The target is a DUF5133 domain-containing protein from Streptomyces.

Target sequence: MVTPLPHVLRALLARHAEACARRLEGDTTASRRALDDAGYTLCVTTGTRSVEEALARADVLLAAARGRHSEGPSPALTSPAAGGGRPAGCPGAGRP

Starting antibody Fv, with heavy chain (HC) and light chain (LC) each numbered sequentially: VH: EVQLQQSGAELVRPGASVKLSCKASGYTFKLLIIHWVKQTPVHGLEWIGAIYPYYGITVYNQKFKGKATLTADISSTTAYMELRSLTSEDSAVYFCISIVNPPYPDYWGQGTTLTVSS VL: DIVMTQSPSSLAVSAGEKVTLSCKSSQSLLSDTGEHSDLAWYQQKPGLSPTLLIYWESTRYSGVPDRFTGSGSGTDFTLTITSVQAEDLAVYYCKQDRHPTTFGGGTKLEIK

Here is the predicted structure of the unmutated complex.
Amino acid sequence: MVTPLPHVLRALLARHAEACARRLEGDTTASRRALDDAGYTLCVTTGTRSVEEALARADVLLAAARGRHSEGPSPALTSPAAGGGRPAGCPGAGRP
Amino acid sequence: EVQLQQSGAELVRPGASVKLSCKASGYTFKLLIIHWVKQTPVHGLEWIGAIYPYYGITVYNQKFKGKATLTADISSTTAYMELRSLTSEDSAVYFCISIVNPPYPDYWGQGTTLTVSS
Amino acid sequence: DIVMTQSPSSLAVSAGEKVTLSCKSSQSLLSDTGEHSDLAWYQQKPGLSPTLLIYWESTRYSGVPDRFTGSGSGTDFTLTITSVQAEDLAVYYCKQDRHPTTFGGGTKLEIK
């Protein structure tokens, strides 16, 4: 996969965070699908096989993007804002 | 496999605060959302809340808002629960739990016994 | 909150006997597609942490012996243990995960 633009990657992380929060409000087919879809999109966009790998690669890519704008120290990687939510992850394998 | 190692037993006085820890082993901590559960003989198992360490998102059972504060440190793979304004009703065994989306492979810490006594 | 009511609160049986444990929810736990109910069963042996036995009402977790069987409807659930063994001495809890997560009060199973 070609390296995604930082703002696209941040948007995908925000969608994944929102899906995690939705899943906590109700364990329904809709909330499970939303979480699976967001995780799958992260995996495809980062070229990884699991959400764990996708999140690790996202951290690297966003840190590298900050480094390209500056030779000095980088601020911490921005995470989506906190909200209420229950844990969720990428299903064992991504969707086909 | 996830393993959760909880901090040791605590004996504290009413009115104090305590911070319980839950150390996760495994490279999947970012995916592990840590739940906390209270166990007493009278009320059985009660869910306190959960934290998403990667996103810094917390959710609480309304019953425990104001009592419990959940935090996590990704670099040390440790989740924390602070209980404030302790009373004897807070005496319990507290478990941390990692729950992975279905299938439900639950991993429970060994529990931490908190005794609040004058 | 969804109230989970377990019965009986305790029972004692002889090894080899069949037992049924009841869990009732104050609201339907049937998934939005009707494919399963979102109910789990846990076993807590003395001095240990709870362990998962059954999820989605009737799906046995990996490594759980075949003698443990979950069944039910949208609000009435049963854990059946056929040919109870001494190692089954435990408290059994049902749990639902609609916000907030709630547990039943538990059923203590003793072996005579």
């Amino acid at each position: 996969m070609v390296t995604p633009l930082p703002h696209v990657l941040r948007a995908l992380l925000a969608r994944h965070a929102e899906a995690c929060a939705r899943r906590l409000e109700g364990d329904t087919t809709a909330s499970r699908r939303a979480l699976d879809d967001a995780g799958y999109t992260l995996c495809v966009t980062t070229g990884t096989r699991s959400v764990e790998e996708a999140l690790a690669r996202a951290d690297v890519l966003l840190a590298a993007a900050r480094g390209r704008h500056s030779e000095g120290p980088s601020p911490a990687l921005t995470s989506p804002a906190a909200g209420g939510g229950r844990p969720a992850g990428c299903p064992g394998a991504g969707r086909p | 496999e996830v393993q959760l190692q909880q901090s040791g037993a605590e004996l504290v006085r009413p009115g104090a605060s305590v911070k319980l820890s839950c150390k996760a082993s495994g490279y999947t901590f970012k995916l592990l959302i840590i739940h906390w559960v209270k166990q007493t003989p009278v009320h059985g198992l009660e869910w306190i809340g959960a934290i998403y360490p990667y996103y810094g998102i917390t959710v609480y059972n309304q019953k425990f808002k104001g009592k419990a504060t959940l935090t996590a440190d990704i670099s040390s793979t440790t989740a924390y629960m602070e209980l404030r304004s302790l009373t004897s009703e807070d005496s319990a065994v507290y478990f941390c739990i990692s729950i992975v989306n279905p299938p439900y492979p639950d991993y429970w810490g060994q529990g931490t016994t908190l005794t609040v006594s004058s | 909150d969804i109230v989970m009511t377990q019965s009986p609160s305790s029972l004692a049986v002889s090894a080899g006997e069949k037992v049924t444990l009841s869990c009732k929810s104050s609201q339907s736990l049937l998934s939005d597609t009707g494919e399963h109910s979102d109910l789990a069963w846990y076993q807590q042996k003395p001095g240990l942490s709870p362990t998962l036995l059954i999820y989605w009402e009737s799906t046995r977790y990996s490594g759980v012996p075949d003698r443990f069987t979950g069944s039910g409807s949208g609000t009435d659930f049963t854990l059946t243990i056929t040919s109870v063994q001494a190692e089954d001495l435990a408290v059994y809890y049902c749990k639902q995960d609609r916000h907030p997560t709630t547990f039943g009060g538990g059923t203590k199973l003793e072996i005579k």

Every structure here is predicted, and each verdict on binding is computed from those models rather than measured.

## Design 1: HC Y55M and LC D32R

HC Tyr55 hydrogen-bonds to the target's His16 and rests against His16, Ala17 and Cys20. LC Asp32 grazes the target's Thr29 and Ala30. What do HC Y55M and LC D32R do together?

Result: The pair is predicted to bind far more weakly. The antibody cannot be placed reliably, so neither mutation can be singled out. The starting design remains the running best.

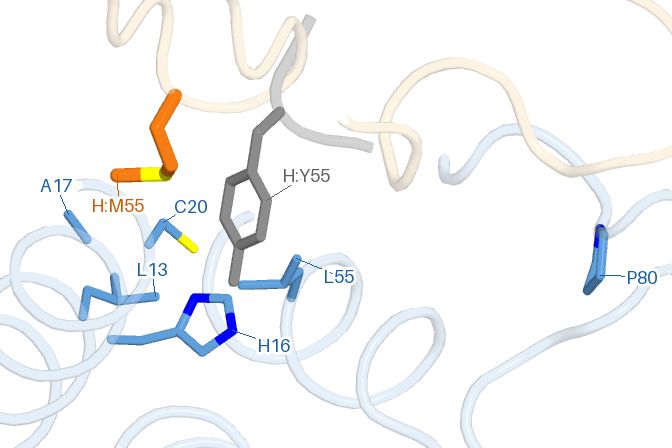
HC Y55M near the target's His16, Ala17 and Cys20, with the old side chain gray, the new one orange and target residues blue. Only one of the repeated predictions is pictured each time, with dashes for its possible hydrogen bonds; only those that persist from model to model count as bonds in the text.

## Design 2: HC Y55F

HC Y55F keeps the ring that meets the target's His16, Ala17 and Cys20 but removes its hydroxyl. How does binding respond?

Result: The predicted effect is strongly negative, again with no dependable pose. The hydroxyl's bond to His16 probably helps anchor the antibody.

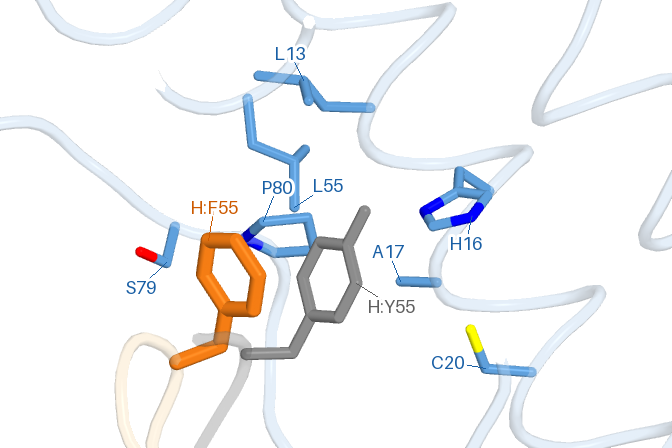
HC Y55F, overlaid on the earlier pose, near the target's His16, Ala17 and Cys20.

## Design 3: HC I33V

HC Ile33 has no consistent contact with the target. What follows from shortening it with I33V?

Result: Predicted binding is essentially unchanged, and the mutation is not kept. Val33 brushes the target's Leu24, while a shift in pose separates HC Leu31 from the target's Val51 and HC Pro102 from its Arg32.

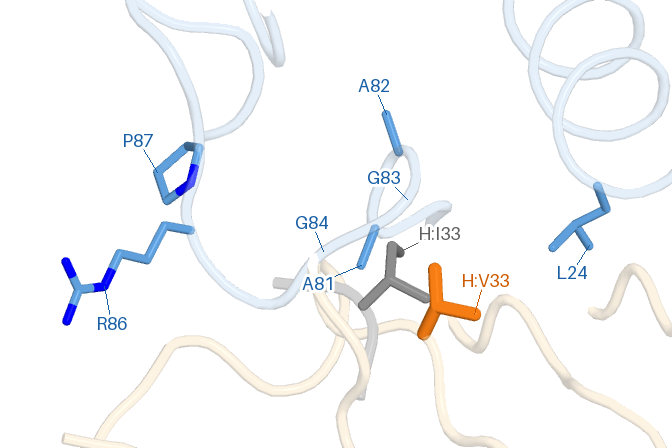
HC I33V beside the target's Leu24.

## Design 4: HC K30S

HC Lys30 lightly touches the target's Ala56. How does the small, neutral side chain of K30S compare?

Result: The design is predicted to bind about as well and is set aside. Ser30 makes no lasting contact, and the shifted pose brings HC Ala50 against the target's Leu24. Lysine apparently contributes little at this stage.

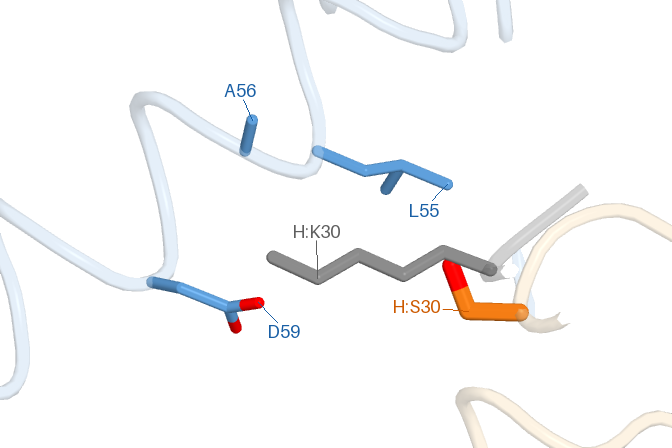
HC K30S near the target's Leu55, Ala56 and Asp59.

## Design 5: HC I57Y and LC D32Y

HC Ile57 skims the target's Ala17, and LC Asp32 its Thr29 and Ala30. What is the effect of two tyrosines, HC I57Y and LC D32Y?

Result: They are predicted to impair binding, and the pose is uncertain. Either ring might be too bulky, but no contacts are available to show this.

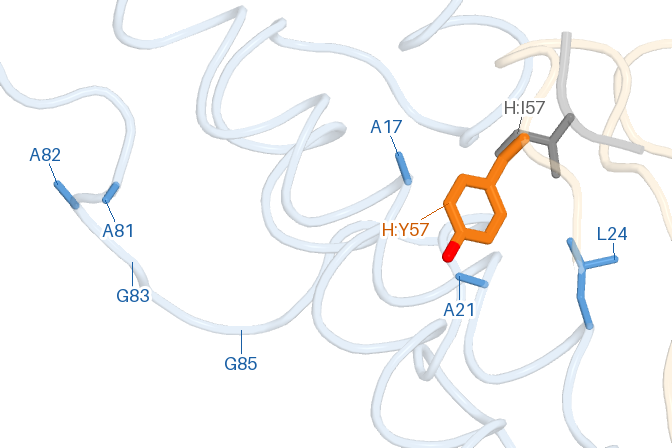
HC I57Y near the target's Ala17, Ala21 and Leu24.

## Design 6: HC Y54T

HC Tyr54 lies against the target's Leu55 and hydrogen-bonds to its Asp59. What happens with Y54T?

Result: Predicted binding hardly moves, so the starting design stays the running best. Thr54 only grazes Leu55 and loses the Asp59 bond, suggesting that these contacts are dispensable here.

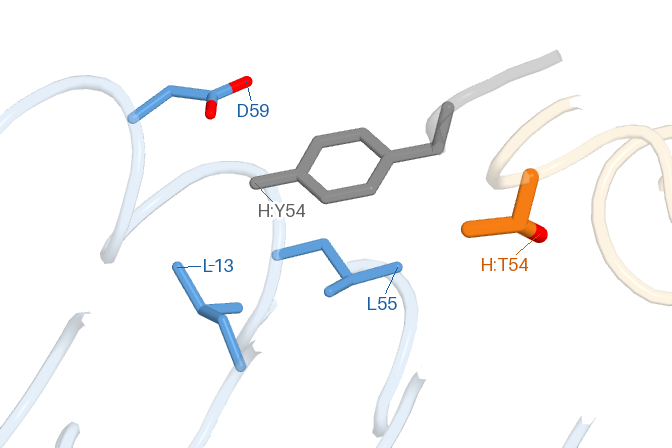
HC Y54T near the target's Leu55 and Asp59.

## Design 7: HC Y52F and LC D97K

HC Tyr52 contacts the target's Cys20 and Leu24, while LC Asp97 has no regular partner. How do HC Y52F and LC D97K fare?

Result: This design is predicted to bind more tightly and becomes the running best. Lys97 forms a salt bridge with the target's Asp27, and Phe52 keeps only Cys20. The pose shifts, loosening HC Pro102 from the target's Arg32. Reversing a charge near an acidic loop is a plausible cause, though the two mutations are not separated.

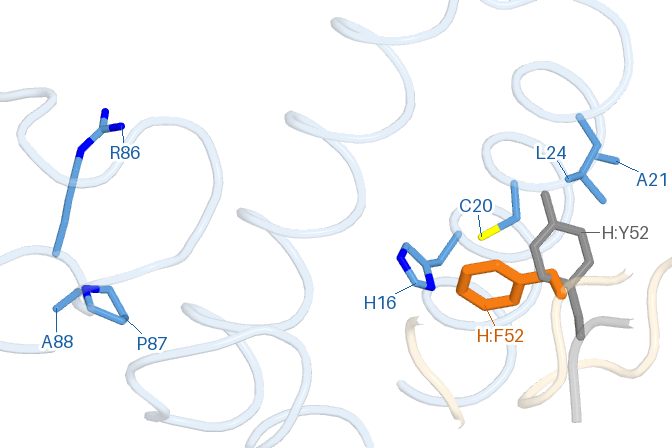
HC Y52F near the target's His16, Cys20 and Leu24.

## Design 8: HC Y55F

In the running best, HC Tyr55 retains its contacts and also hydrogen-bonds to the backbone of the target's Leu13. What does Y55F do in this setting?

Result: It is predicted to destabilize the complex greatly. Phe55 forms neither hydrogen bond and settles against the target's Leu13, Ala14 and Ala17. As the antibody shifts, it gains some nonpolar contacts but loses bonds from HC Thr28 and Tyr54 to the target's Glu52 and Asp59, respectively. The hydroxyl seems to hold the wider interface in register.

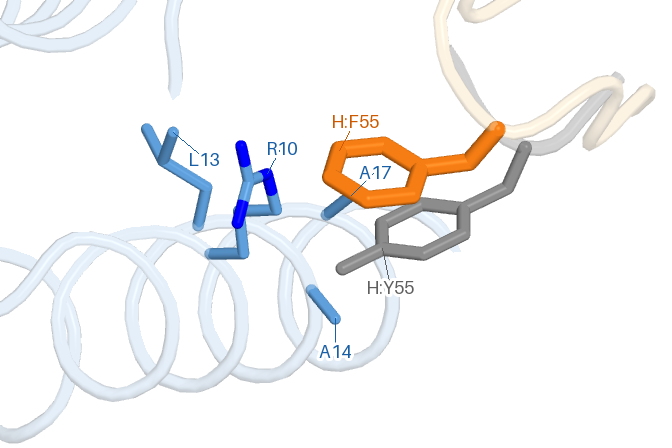
HC Y55F, with the old binder overlaid on the new pose, near the target's Leu13, Ala14 and Ala17.

## Design 9: HC V100D

HC Val100 makes no sustained contact with the target. What comes of adding a negative charge with V100D?

Result: The predicted effect is positive, and this is the new running best. Asp100 only brushes the target's Arg32, but in the adjusted pose HC Asn101 lies against that arginine and LC Asp32 bonds to the backbone of the target's Ala30. Charge attraction may draw these loops closer.

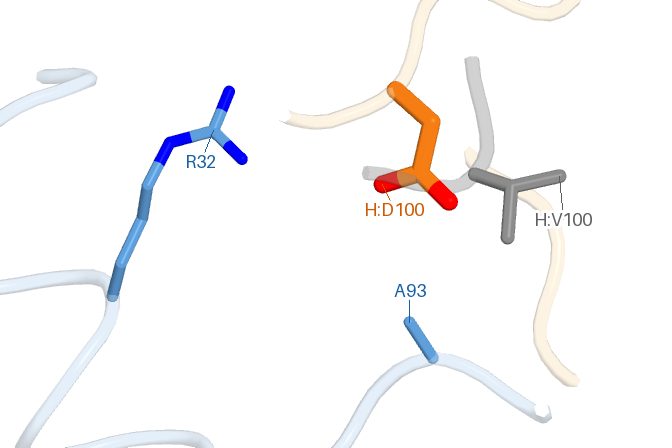
HC V100D near the target's Arg32.

## Design 10: HC I33L and Y54F

HC Ile33 now contacts the target's Arg23 and Leu24, and HC Tyr54 still meets its Leu55 and bonds to Asp59. How do I33L and Y54F change matters?

Result: The design is predicted to bind much worse. Leu33 keeps only Leu24, and Phe54 touches Leu55 and Asp59 without a hydrogen bond. The pose moves, pulling HC Ile57 off the target's Leu24 and switching HC Asn101 from its Arg32 to Arg23. Since Y54T lost the Asp59 bond harmlessly, I33L is the likelier cause, though it is not tested alone.

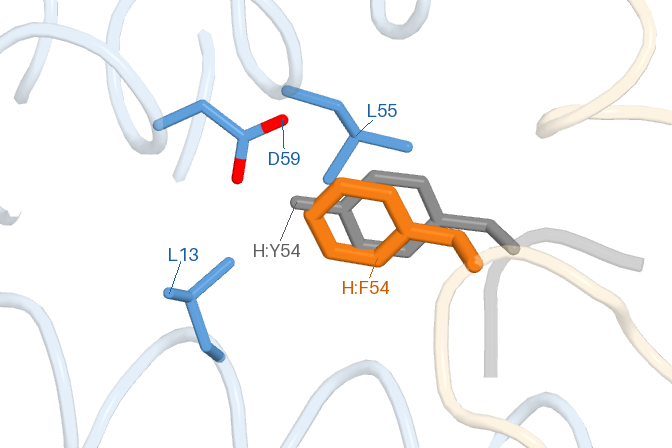
HC Y54F near the target's Leu55 and Asp59.

## Design 11: HC L31S

HC Leu31 sits against the target's Val51 and Glu52. What does the smaller, polar side chain of L31S do?

Result: It is predicted to improve binding and joins the running best. Ser31 keeps the Val51 contact and bonds to Glu52 through both side chain and backbone. The backbones of HC Phe29 and Lys30 also bond to Glu52. Serine probably lets the carboxylate nestle into the loop where leucine obstructed it.

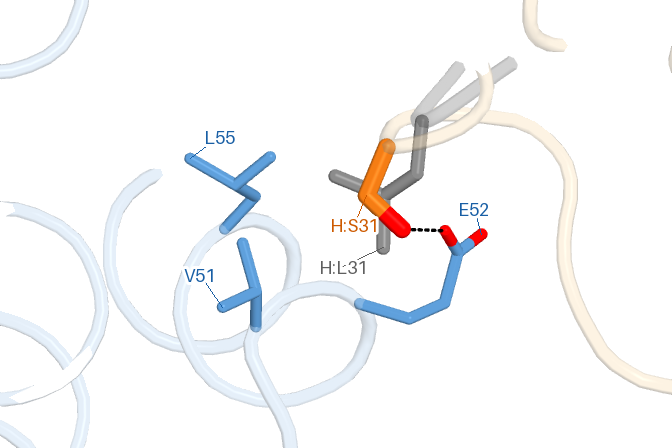
HC L31S near the target's Val51, Glu52 and Leu55.

## Design 12: HC F29V and LC D32E

HC Phe29 bonds through its backbone to the target's Glu52. LC Asp32 now rests on the target's Thr28 and Thr29, bonding to the Thr29 side chain and the backbones of Thr29 and Ala30. What do HC F29V and LC D32E do?

Result: Together they are predicted to impair binding severely. Val29 keeps its backbone bond, but Glu32 loses both bonds to Thr29. HC Ile33 leaves the target's Arg23, and new polar contacts elsewhere do not compensate. Glutamate may be too long, or Phe29 may support its own loop from within.

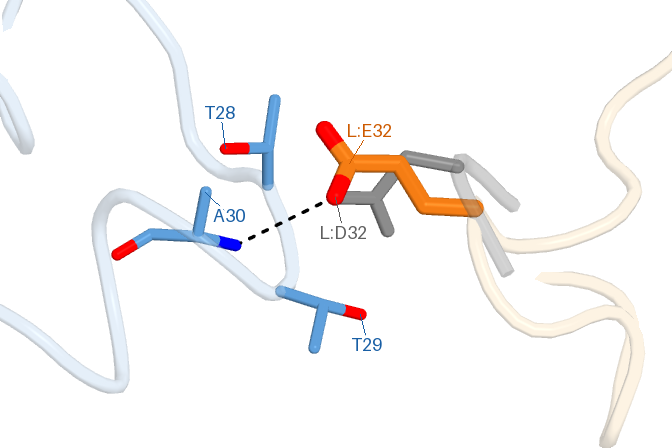
LC D32E near the target's Thr28, Thr29 and Ala30.

## Design 13: LC D32Y

LC Asp32 has the same hydrogen bonds to the target's Thr29 and Ala30. What does D32Y do alone?

Result: The variant is predicted to bind more weakly. Tyr32 finds no stable contact, and HC Ile33 again leaves the target's Arg23. Aspartate's short carboxylate appears to fit this loop in a way the ring cannot.

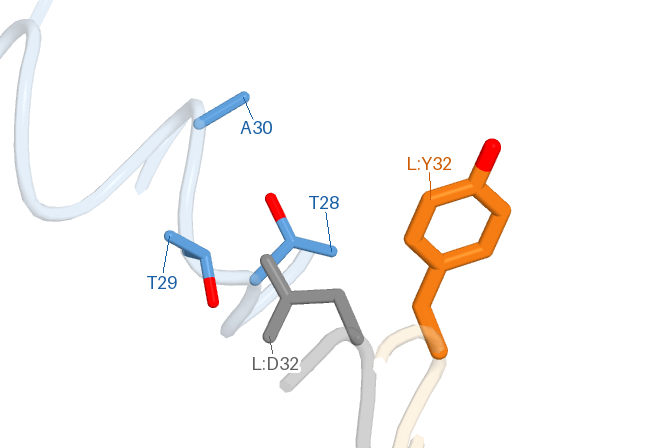
LC D32Y near the target's Thr28, Thr29 and Ala30.

## Design 14: HC Y55F and LC D32Y

HC Tyr55 bonds to the target's Leu13 and His16, and LC Asp32 to its Thr29 and Ala30. What happens when HC Y55F and LC D32Y are combined?

Result: The predicted effect is large and negative. In a different pose, Phe55 meets the target's Leu13, Ala14 and Ala17, while Tyr32 touches only its Thr29. Both sets of hydrogen bonds disappear, consistent with the single mutations.

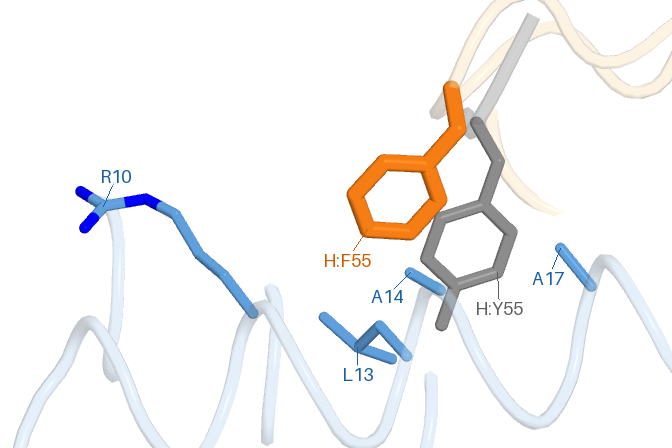
HC Y55F, with the old binder superposed on the new pose, near the target's Leu13, Ala14 and Ala17.

## Design 15: HC F29E and F52W

HC Phe29 offers its backbone to the target's Glu52, and HC Phe52 contacts its Cys20. How do F29E and F52W perform?

Result: They are predicted to destabilize the complex markedly. Glu29 loses contact, while Trp52 reaches the target's His16 as well as Cys20. The shifted pose parts HC Thr28 from the target's Glu52 and HC Ile33 from its Arg23. Charge repulsion, loss of the Phe29 ring or tryptophan's bulk could each contribute.

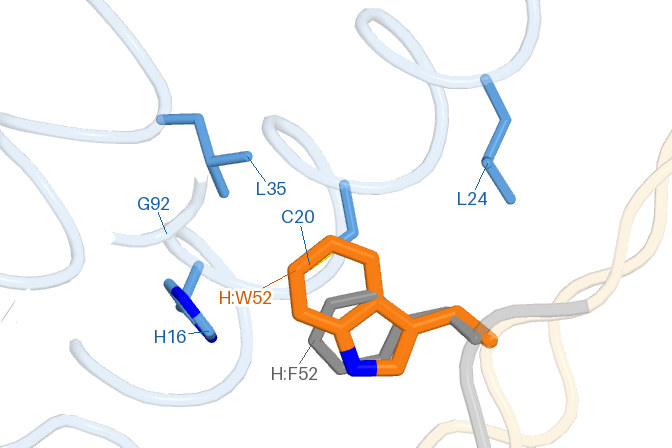
HC F52W near the target's His16, Cys20 and Leu24.

## Design 16: HC Y104M

HC Tyr104 makes glancing contact with the target's Arg32. What does Y104M change?

Result: The predicted effect is neutral, and the running best stands. Met104 has no persistent contact, while LC His99 settles against the target's Glu25. Position 104 seems peripheral.

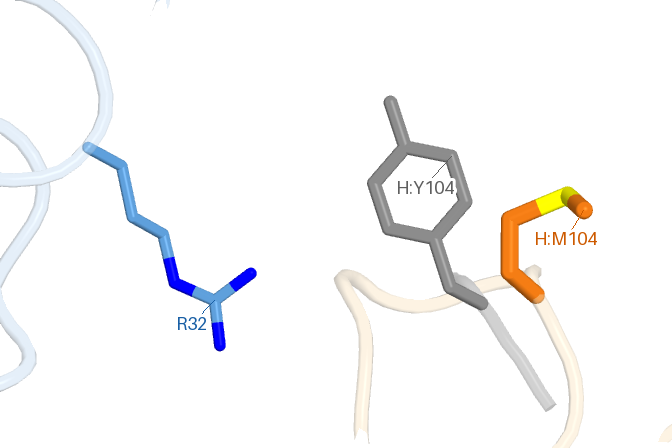
HC Y104M near the target's Arg32.

## Design 17: HC P102R and LC H99N

HC Pro102 brushes the target's Arg32, and LC His99 its Leu24 and Glu25. What do HC P102R and LC H99N bring?

Result: The pair is predicted to bind better and becomes the running best. Asn99 bonds to the side chain and backbone of Glu25, while Arg102 only skims the target's Arg23 and Arg32. HC Asn101 gains bonds to Arg23 and the Arg32 backbone, plus contact with the target's Leu35. Asparagine's amide may suit Glu25, and removing proline may free the neighboring Asn101, but their shares are unknown.

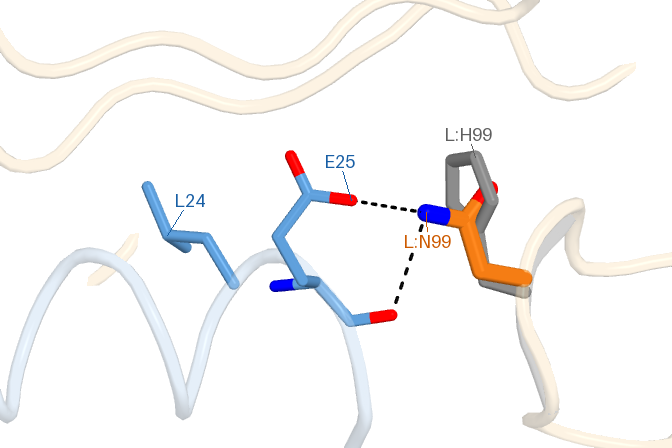
LC H99N near the target's Leu24 and Glu25.

## The complex and its interface

Design 17 is the overall best, carrying HC L31S, Y52F, V100D and P102R with LC D97K and H99N. It has a confidently modelled interface and is predicted to bind far more tightly than the start.

Final sequence: VH: EVQLQQSGAELVRPGASVKLSCKASGYTFKSLIIHWVKQTPVHGLEWIGAIFPYYGITVYNQKFKGKATLTADISSTTAYMELRSLTSEDSAVYFCISIDNRPYPDYWGQGTTLTVSS VL: DIVMTQSPSSLAVSAGEKVTLSCKSSQSLLSDTGEHSDLAWYQQKPGLSPTLLIYWESTRYSGVPDRFTGSGSGTDFTLTITSVQAEDLAVYYCKQKRNPTTFGGGTKLEIK

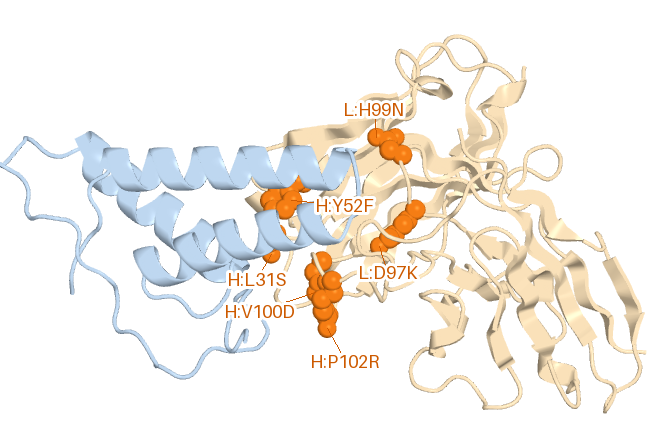
The final complex, with the target pale blue, the binder pale orange and side chains that differ from the start shown as orange spheres.

Along the target's helix from Leu13 to Leu24, the predictions favor tyrosine at HC 55, with its hydroxyl bonding to Leu13 and His16. HC Ile33, Phe52, Ile57 and Val59 supply nonpolar contact beside it. At the target's Glu52, they favor a small, polar serine at HC 31, which accompanies backbone bonds from HC 29 to 31.

Around the target's Glu25 to Ala30, the models prefer aspartate at LC 32, along with LC Lys97 for Asp27 and LC Asn99 for Glu25, though the last two each arrived with another mutation. Near the target's Arg32, they favor acidic HC Asp100 beside the hydrogen-bonding Asn101. HC 30, 54 and 104 each tolerate the one substitution tried alone.

The predictions argue most clearly against removing the HC Tyr55 hydroxyl or putting tyrosine at LC 32. Replacing HC Phe29, enlarging HC 52 or 57, and making HC I33L or LC D32E also warrant caution, although that evidence comes only from paired mutations.